Engineer: The target is a DUF3576 domain-containing protein.

Target sequence: MVGLTLAALNARQADLDQATIDDLDKQWRDERKADDQPLITAVLSSPLSGYLLRIQAGSAGLFTEIFVMTAKGLNAGQSSITSDYWQADEAKFQKTFDVGPDAVFVDEPEYNEETATWRAQVNLTLTDASGAKIGAVTAEVNLTELARRVAARKTS

Starting minibinder: MAKIFFNAIDEMINLVADGEFDGGLKSFQKLMKDQRKKIKRAIEDDPDIDYTEDETEQSVNHILALLLALFLLWMKYLKFMGLIHQ

Folding the sequences together gives this model.
Amino acid sequence: MVGLTLAALNARQADLDQATIDDLDKQWRDERKADDQPLITAVLSSPLSGYLLRIQAGSAGLFTEIFVMTAKGLNAGQSSITSDYWQADEAKFQKTFDVGPDAVFVDEPEYNEETATWRAQVNLTLTDASGAKIGAVTAEVNLTELARRVAARKTS
Amino acid sequence: MAKIFFNAIDEMINLVADGEFDGGLKSFQKLMKDQRKKIKRAIEDDPDIDYTEDETEQSVNHILALLLALFLLWMKYLKFMGLIHQ
Repeated sequence: MVGLTLAALNARQADLDQATIDDLDKQWRDERKADDQPLITAVLSSPLSGYLLRIQAGSAGLFTEIFVMTAKGLNAGQSSITSDYWQADEAKFQKTFDVGPDAVFVDEPEYNEETATWRAQVNLTLTDASGAKIGAVTAEVNLTELARRVAARKTS
Repeated sequence: MAKIFFNAIDEMINLVADGEFDGGLKSFQKLMKDQRKKIKRAIEDDPDIDYTEDETEQSVNHILALLLALFLLWMKYLKFMGLIHQ
């Protein structure tokens, strides 16, 4: 699913220029503050977003967010609403897709006060069957939960 | 496919819990080599998965990349919490 979805989106986005991308990114930010959210809804209602939500749910609290970006750095699918539509100006994309097909980037731990948990993003480039880069994925990991699972395994 | 993915994560957690937390190169290389074999075998042996060889390789590489990312995250977290010395 992920590979085919990215191939289709990358083909449709091939001729997008930066001005159009900037307009879409602004539309996304405006929609976050509005009742009418056509761009956000289009992404969140996609089969890829449904798949990522099921992966997050199946993790039973290990993943707190998962999203996939196209080769242009645009949200292809996501388990929750991100702050931006275009990610290519951020480290999560610059240190993965822009680096190469084998890149992995682990961001610094941050404390989430609302849930009293430590979290960090893991980021990696996605490739097609030939090994060519086609996008990137970010997963936010609940480090507090990961530590609990390691500790629970040691006592069993 | 989701089952294979979560089984690989559970195995990584088990190996971390049972093994050393030093993050040594040899321990890491053995983990990745063993996991590649297990994941590939699990995909090939699953009667509900009808993947081509290319689809199998793509899936194995993505799962291994995630396991690497989780291992690196775990080591970074331990160092951040002062539980290991570098």

Analyst: All structures and binding effects here are predictions rather than measurements, and they may be mistaken.

Engineer: What does Q58K, in the binder's third helix, do?

Analyst: It is predicted to weaken binding greatly. The glutamine hydrogen-bonds to the backbone of target T127 and rests against D128, whereas the lysine variant cannot be placed reliably. Lysine may be unable to reproduce the amide's bonding geometry. The starting design remains the current lead.

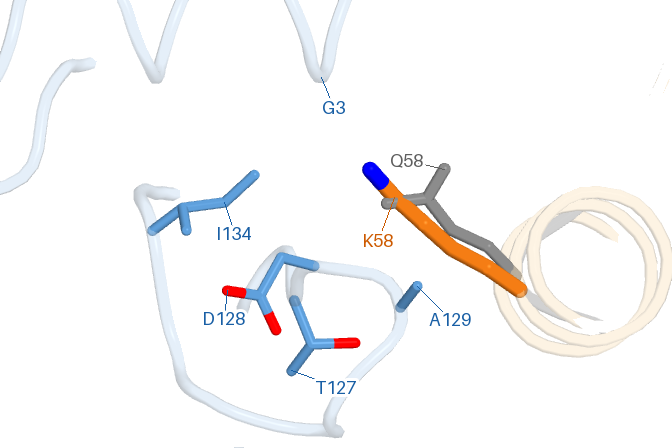
Q58K near target T127, D128 and A129, with the old side chain gray, the new one orange and target residues blue. These views use one predicted model apiece and draw its polar contacts as dashes; some don't hold up in repeat predictions, and the text doesn't count them.

Engineer: What about I9W, in the first helix?

Analyst: That is predicted to destabilize the complex. Isoleucine sits against target F63, while tryptophan meets L62 and L146 instead. Binder I13, V16 and L70 lose contacts, suggesting that the bulky ring disturbs the surrounding fit. I9 stays.

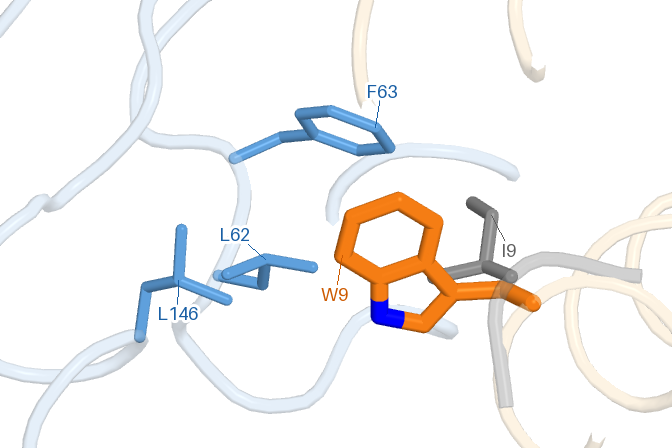
I9W with target L62, F63 and L146.

Engineer: And S27K, in the second helix?

Analyst: Predicted binding is about the same. Neither residue has a lasting contact with the target. Elsewhere, binder Y77 gains contacts while W74 and K76 lose some. The mutation is not kept.

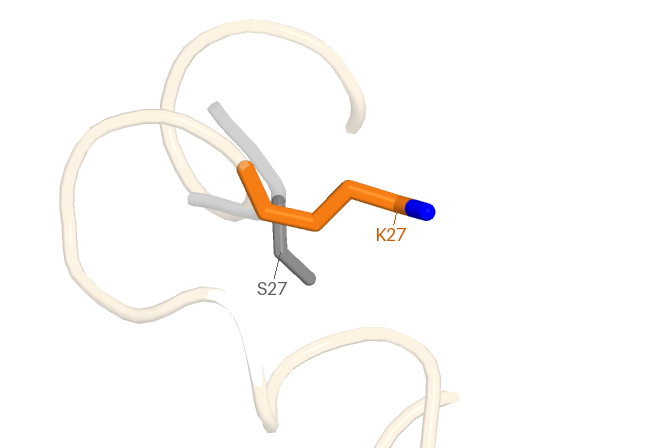
S27K, with no target residue near enough to draw.

Engineer: How does W74Y fare in the third helix?

Analyst: It is predicted to leave binding essentially unchanged. Both rings lie against L146, A147 and V150 on a target helix, so the smaller aromatic seems sufficient for this nonpolar patch. The current lead retains tryptophan.

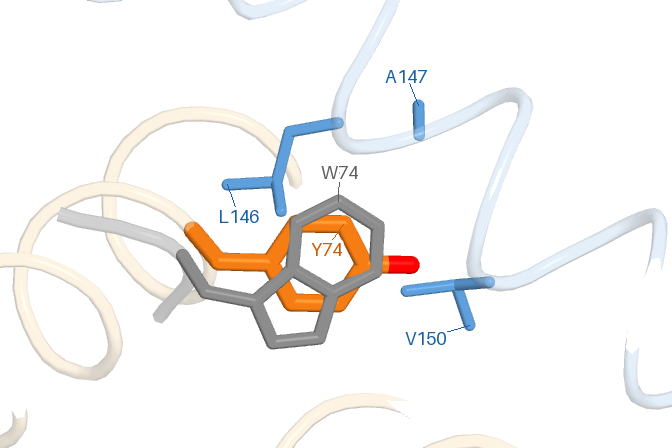
W74Y beside target L146, A147 and V150.

Engineer: What happens with Q58D+L68M, both in that same binder helix?

Analyst: The pair is predicted to destabilize the complex severely. Beforehand, Q58 bonds to the backbone of target T127 and L68 grazes target V104. Afterward, no dependable arrangement emerges. Aspartate cannot donate a hydrogen bond as glutamine does and might repel target D128, but the trial does not separate the mutations. Both are dropped.

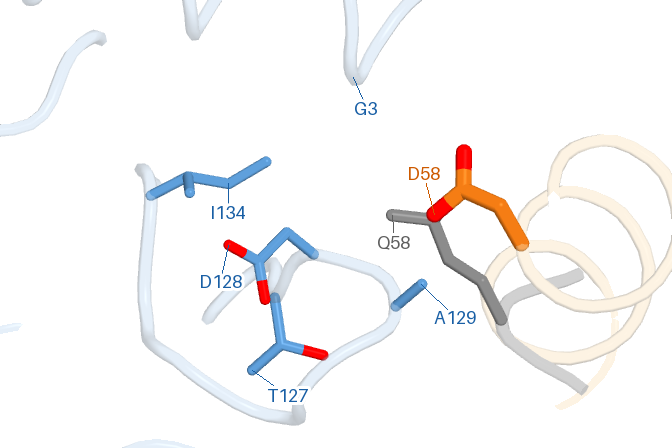
Q58D near target T127, D128 and A129.

Engineer: And K76I, farther along the third helix?

Analyst: This is predicted to weaken binding. Lysine forms a salt bridge with target E108 and a hydrogen bond to the V106 backbone. An isoleucine side chain can make neither, which may be why the binder's placement becomes uncertain. K76 stays.

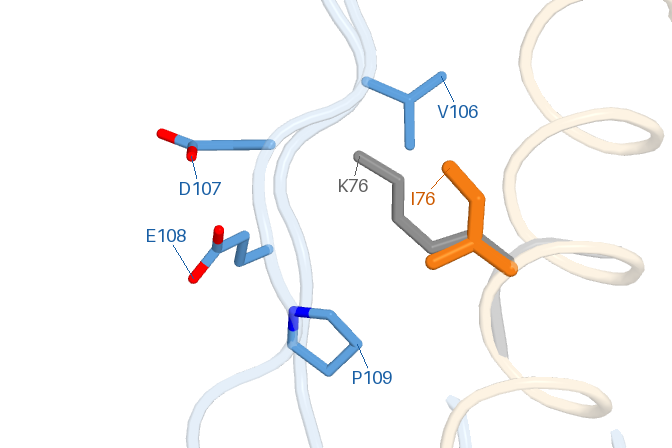
K76I with target V106, E108 and P109.

Engineer: What does L66F do in the middle of that helix?

Analyst: It is predicted to strengthen binding. Leucine only skims target F63, V122 and L124. Phenylalanine settles against them and also reaches V137 and A139, so its larger ring probably fills this hydrophobic surface on the target's strands more fully. This variant becomes the current lead.

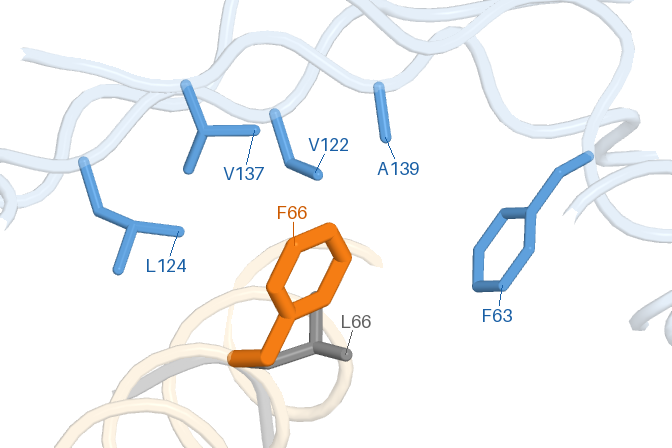
L66F among target F63, V122, L124, V137 and A139.

Engineer: With that lead, what about L72W in the same helix?

Analyst: The mutation is predicted to destabilize the complex. Leucine brushes target V104 and V106, and tryptophan presses more firmly on V106. However, binder F80 loses target P109, hinting that the added bulk shifts the helix's end. L72 is retained.

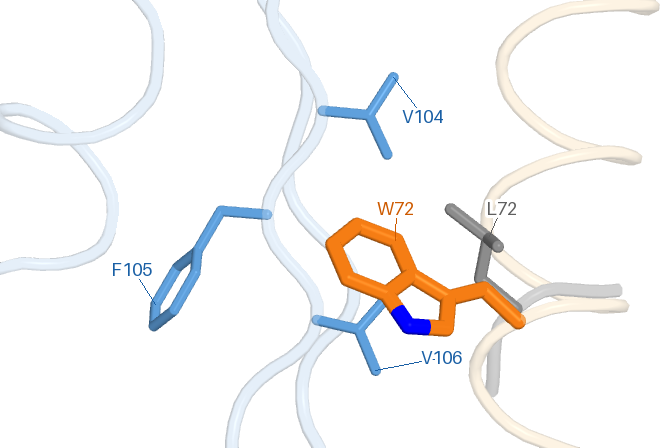
L72W beside target V104, F105 and V106.

Engineer: And L73A, next door?

Analyst: That is predicted to stabilize the complex. Leucine lies against target V106, V122, V141 and L143, a patch that alanine hardly reaches. Binder F5 and Y77 also lose contacts, but H62 adds a hydrogen bond to target T127, and K76 reaches target P109. A smaller side chain may let the helix seat better on either side. L73A joins L66F in the current lead.

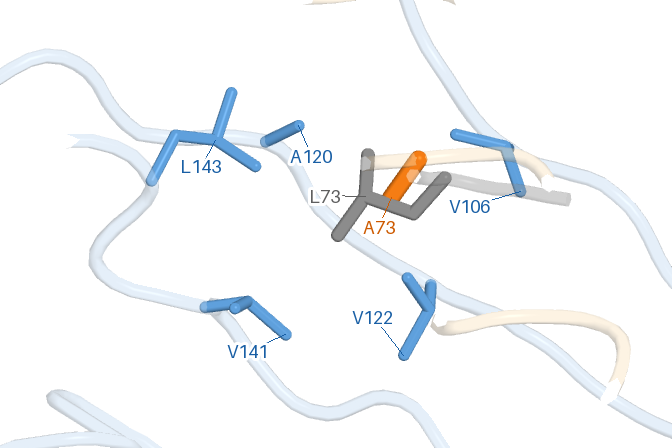
L73A facing target V106, V122, V141 and L143.

Engineer: Back in the first helix, how does I9L fare?

Analyst: It is predicted to weaken binding. The side chain trades target F63 for L62, although binder F6 picks up F63. Tryptophan also gives up F63, so isoleucine's particular shape may matter more than hydrophobicity alone. The current lead stands.

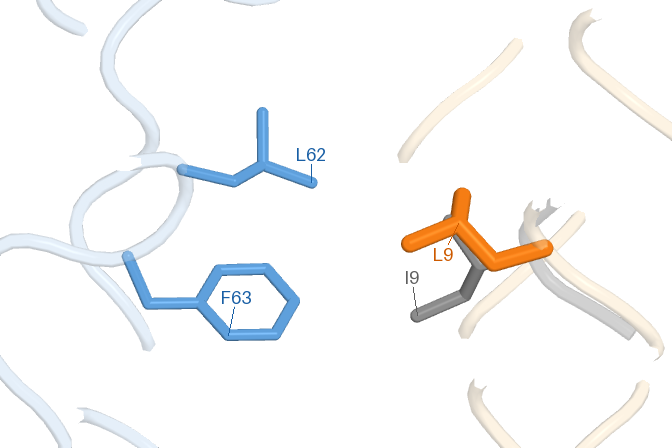
I9L with target L62 and F63.

Engineer: What about L70V+K76R in the third helix?

Analyst: Together they are predicted to destabilize the complex. Arginine preserves lysine's bonds to target V106 and E108, while valine only grazes target V141, where leucine makes firm contact. Binder I9 also loses target F63, and A17 shifts from target V150 to K154. Looser hydrophobic contact is plausible, but this trial cannot assign the blame. Neither is kept.

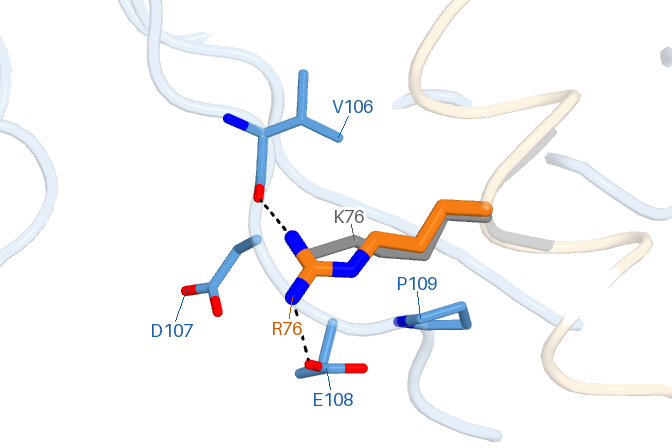
K76R near target V106, E108 and P109.

Engineer: And M12F+F80K, in the first and third helices?

Analyst: This pair is predicted to strengthen binding. Position 12 has no persistent target contact before or after. K80 lies against target P109 and W118 as phenylalanine does, presumably using its hydrocarbon stem. Binder D10 gains a backbone hydrogen bond to target R153 and Y77 regains target A147, while F66 loses target A139. The contacts do not reveal which mutation helps. Both enter the current lead.

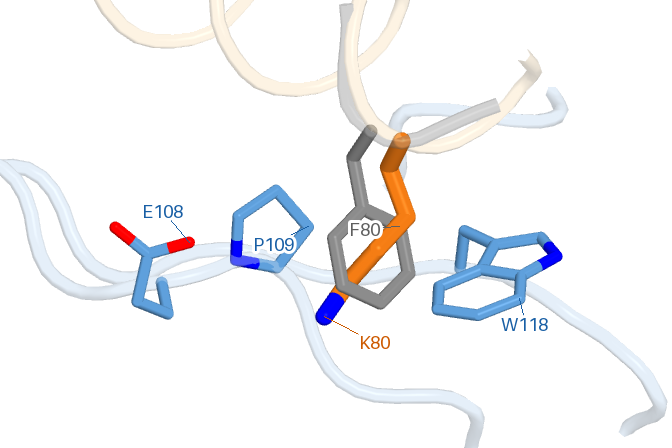
F80K beside target E108, P109 and W118.

Engineer: What does L70V do by itself?

Analyst: It is predicted to weaken binding. Leucine's contact with target V141 gives way to glancing ones with V122, V141 and L146, and binder Y77 loses target A147. Valine appears too short, which could also explain the L70V+K76R result. L70 stays.

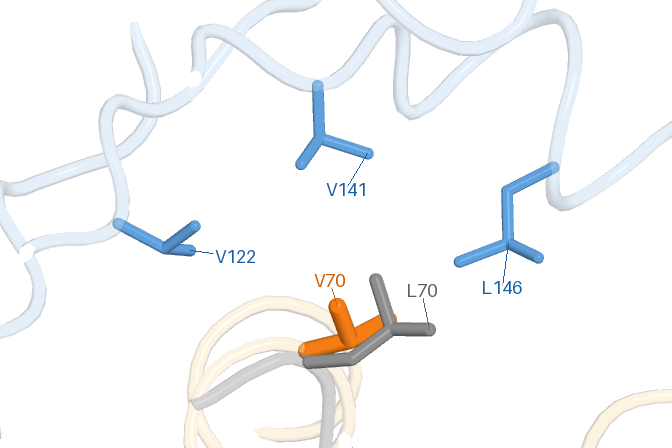
L70V with target V122, V141 and L146.

Engineer: How about D10P+L72Y, in the first and third helices?

Analyst: The combination is predicted to destabilize the complex. Proline loses D10's salt bridge and hydrogen bond with target R153 and may distort the helix. Tyrosine leans harder than leucine on target V106, while binder I9 loses target F63. Either mutation could be responsible, and both are left out.

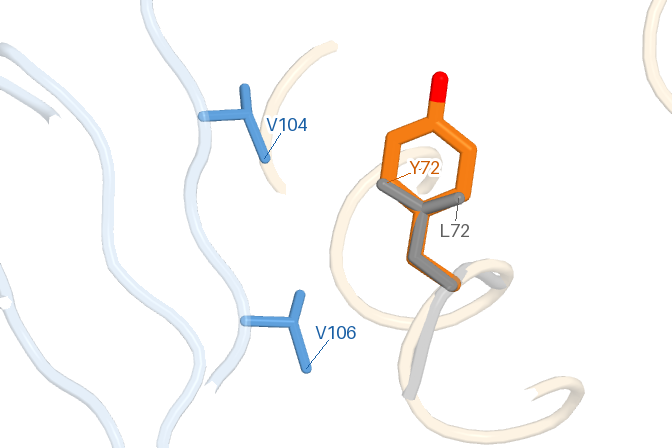
L72Y near target V104 and V106.

Engineer: And H62L, in the third helix?

Analyst: The complex is predicted to be about as stable as before. Leucine keeps the contact with target L126 but loses histidine's hydrogen bonds to T127. Those bonds may bring little net benefit, or nonpolar contact may compensate. The current lead keeps histidine.

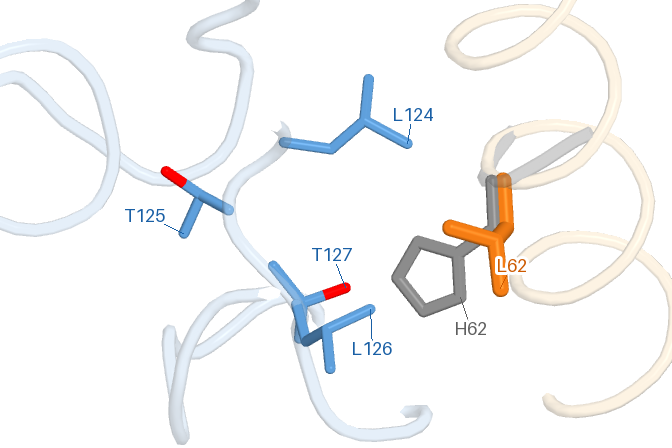
H62L alongside target L126 and T127.

Engineer: What does L70M do?

Analyst: Predicted binding holds roughly level. Methionine meets target L146 in place of V141, while binder F66 regains target A139 and K80 loses target P109. Unlike valine, methionine seems long enough to find an alternative contact. It is not carried forward.

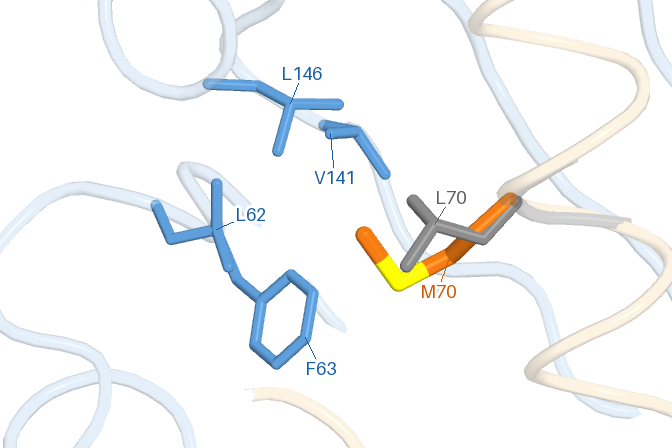
L70M among target F63, V141 and L146.

Engineer: Which design is best overall?

Analyst: The one carrying M12F+L66F+L73A+F80K, which is predicted to bind far more strongly than the start.

Its sequence: MAKIFFNAIDEFINLVADGEFDGGLKSFQKLMKDQRKKIKRAIEDDPDIDYTEDETEQSVNHILAFLLALFLAWMKYLKKMGLIHQ

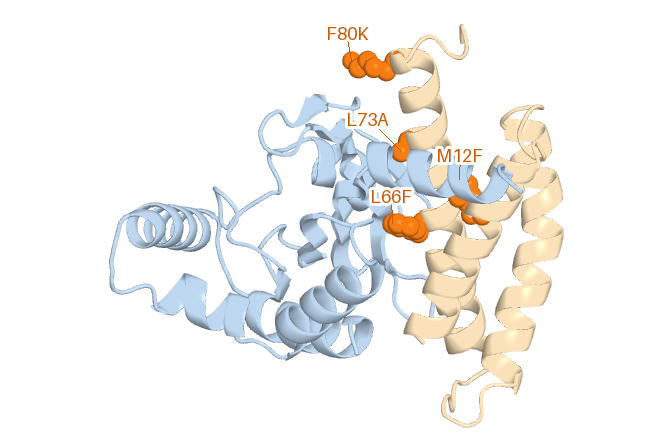
The final complex, with the target pale blue, the binder pale orange and side chains that differ from the start as orange spheres.

Engineer: So what does this target want from a binder?

Analyst: The predictions favor a largely hydrophobic face built from the first and third helices. Binder F5, I9 and F66 gather around target F63, with isoleucine preferred at 9 and phenylalanine at 66. Binder I13, V16, A17 and W74 cover the target helix around V150, and Y77 and K80 meet target W118. Position 70 suits leucine or methionine, 74 accepts tryptophan or tyrosine, and 73 does better with alanine than leucine.

Around that face, the predictions favor glutamine at 58 for the backbone of target T127 and a positive charge at 76 for target E108. Binder D10 pairs with target R153, though its contribution is not isolated, and position 62 tolerates leucine. They disfavor lysine at 58, isoleucine at 76, valine at 70 and tryptophan at 72. Aspartate at 58, proline at 10 and tyrosine at 72 are also suspect, but only on the evidence of paired mutations.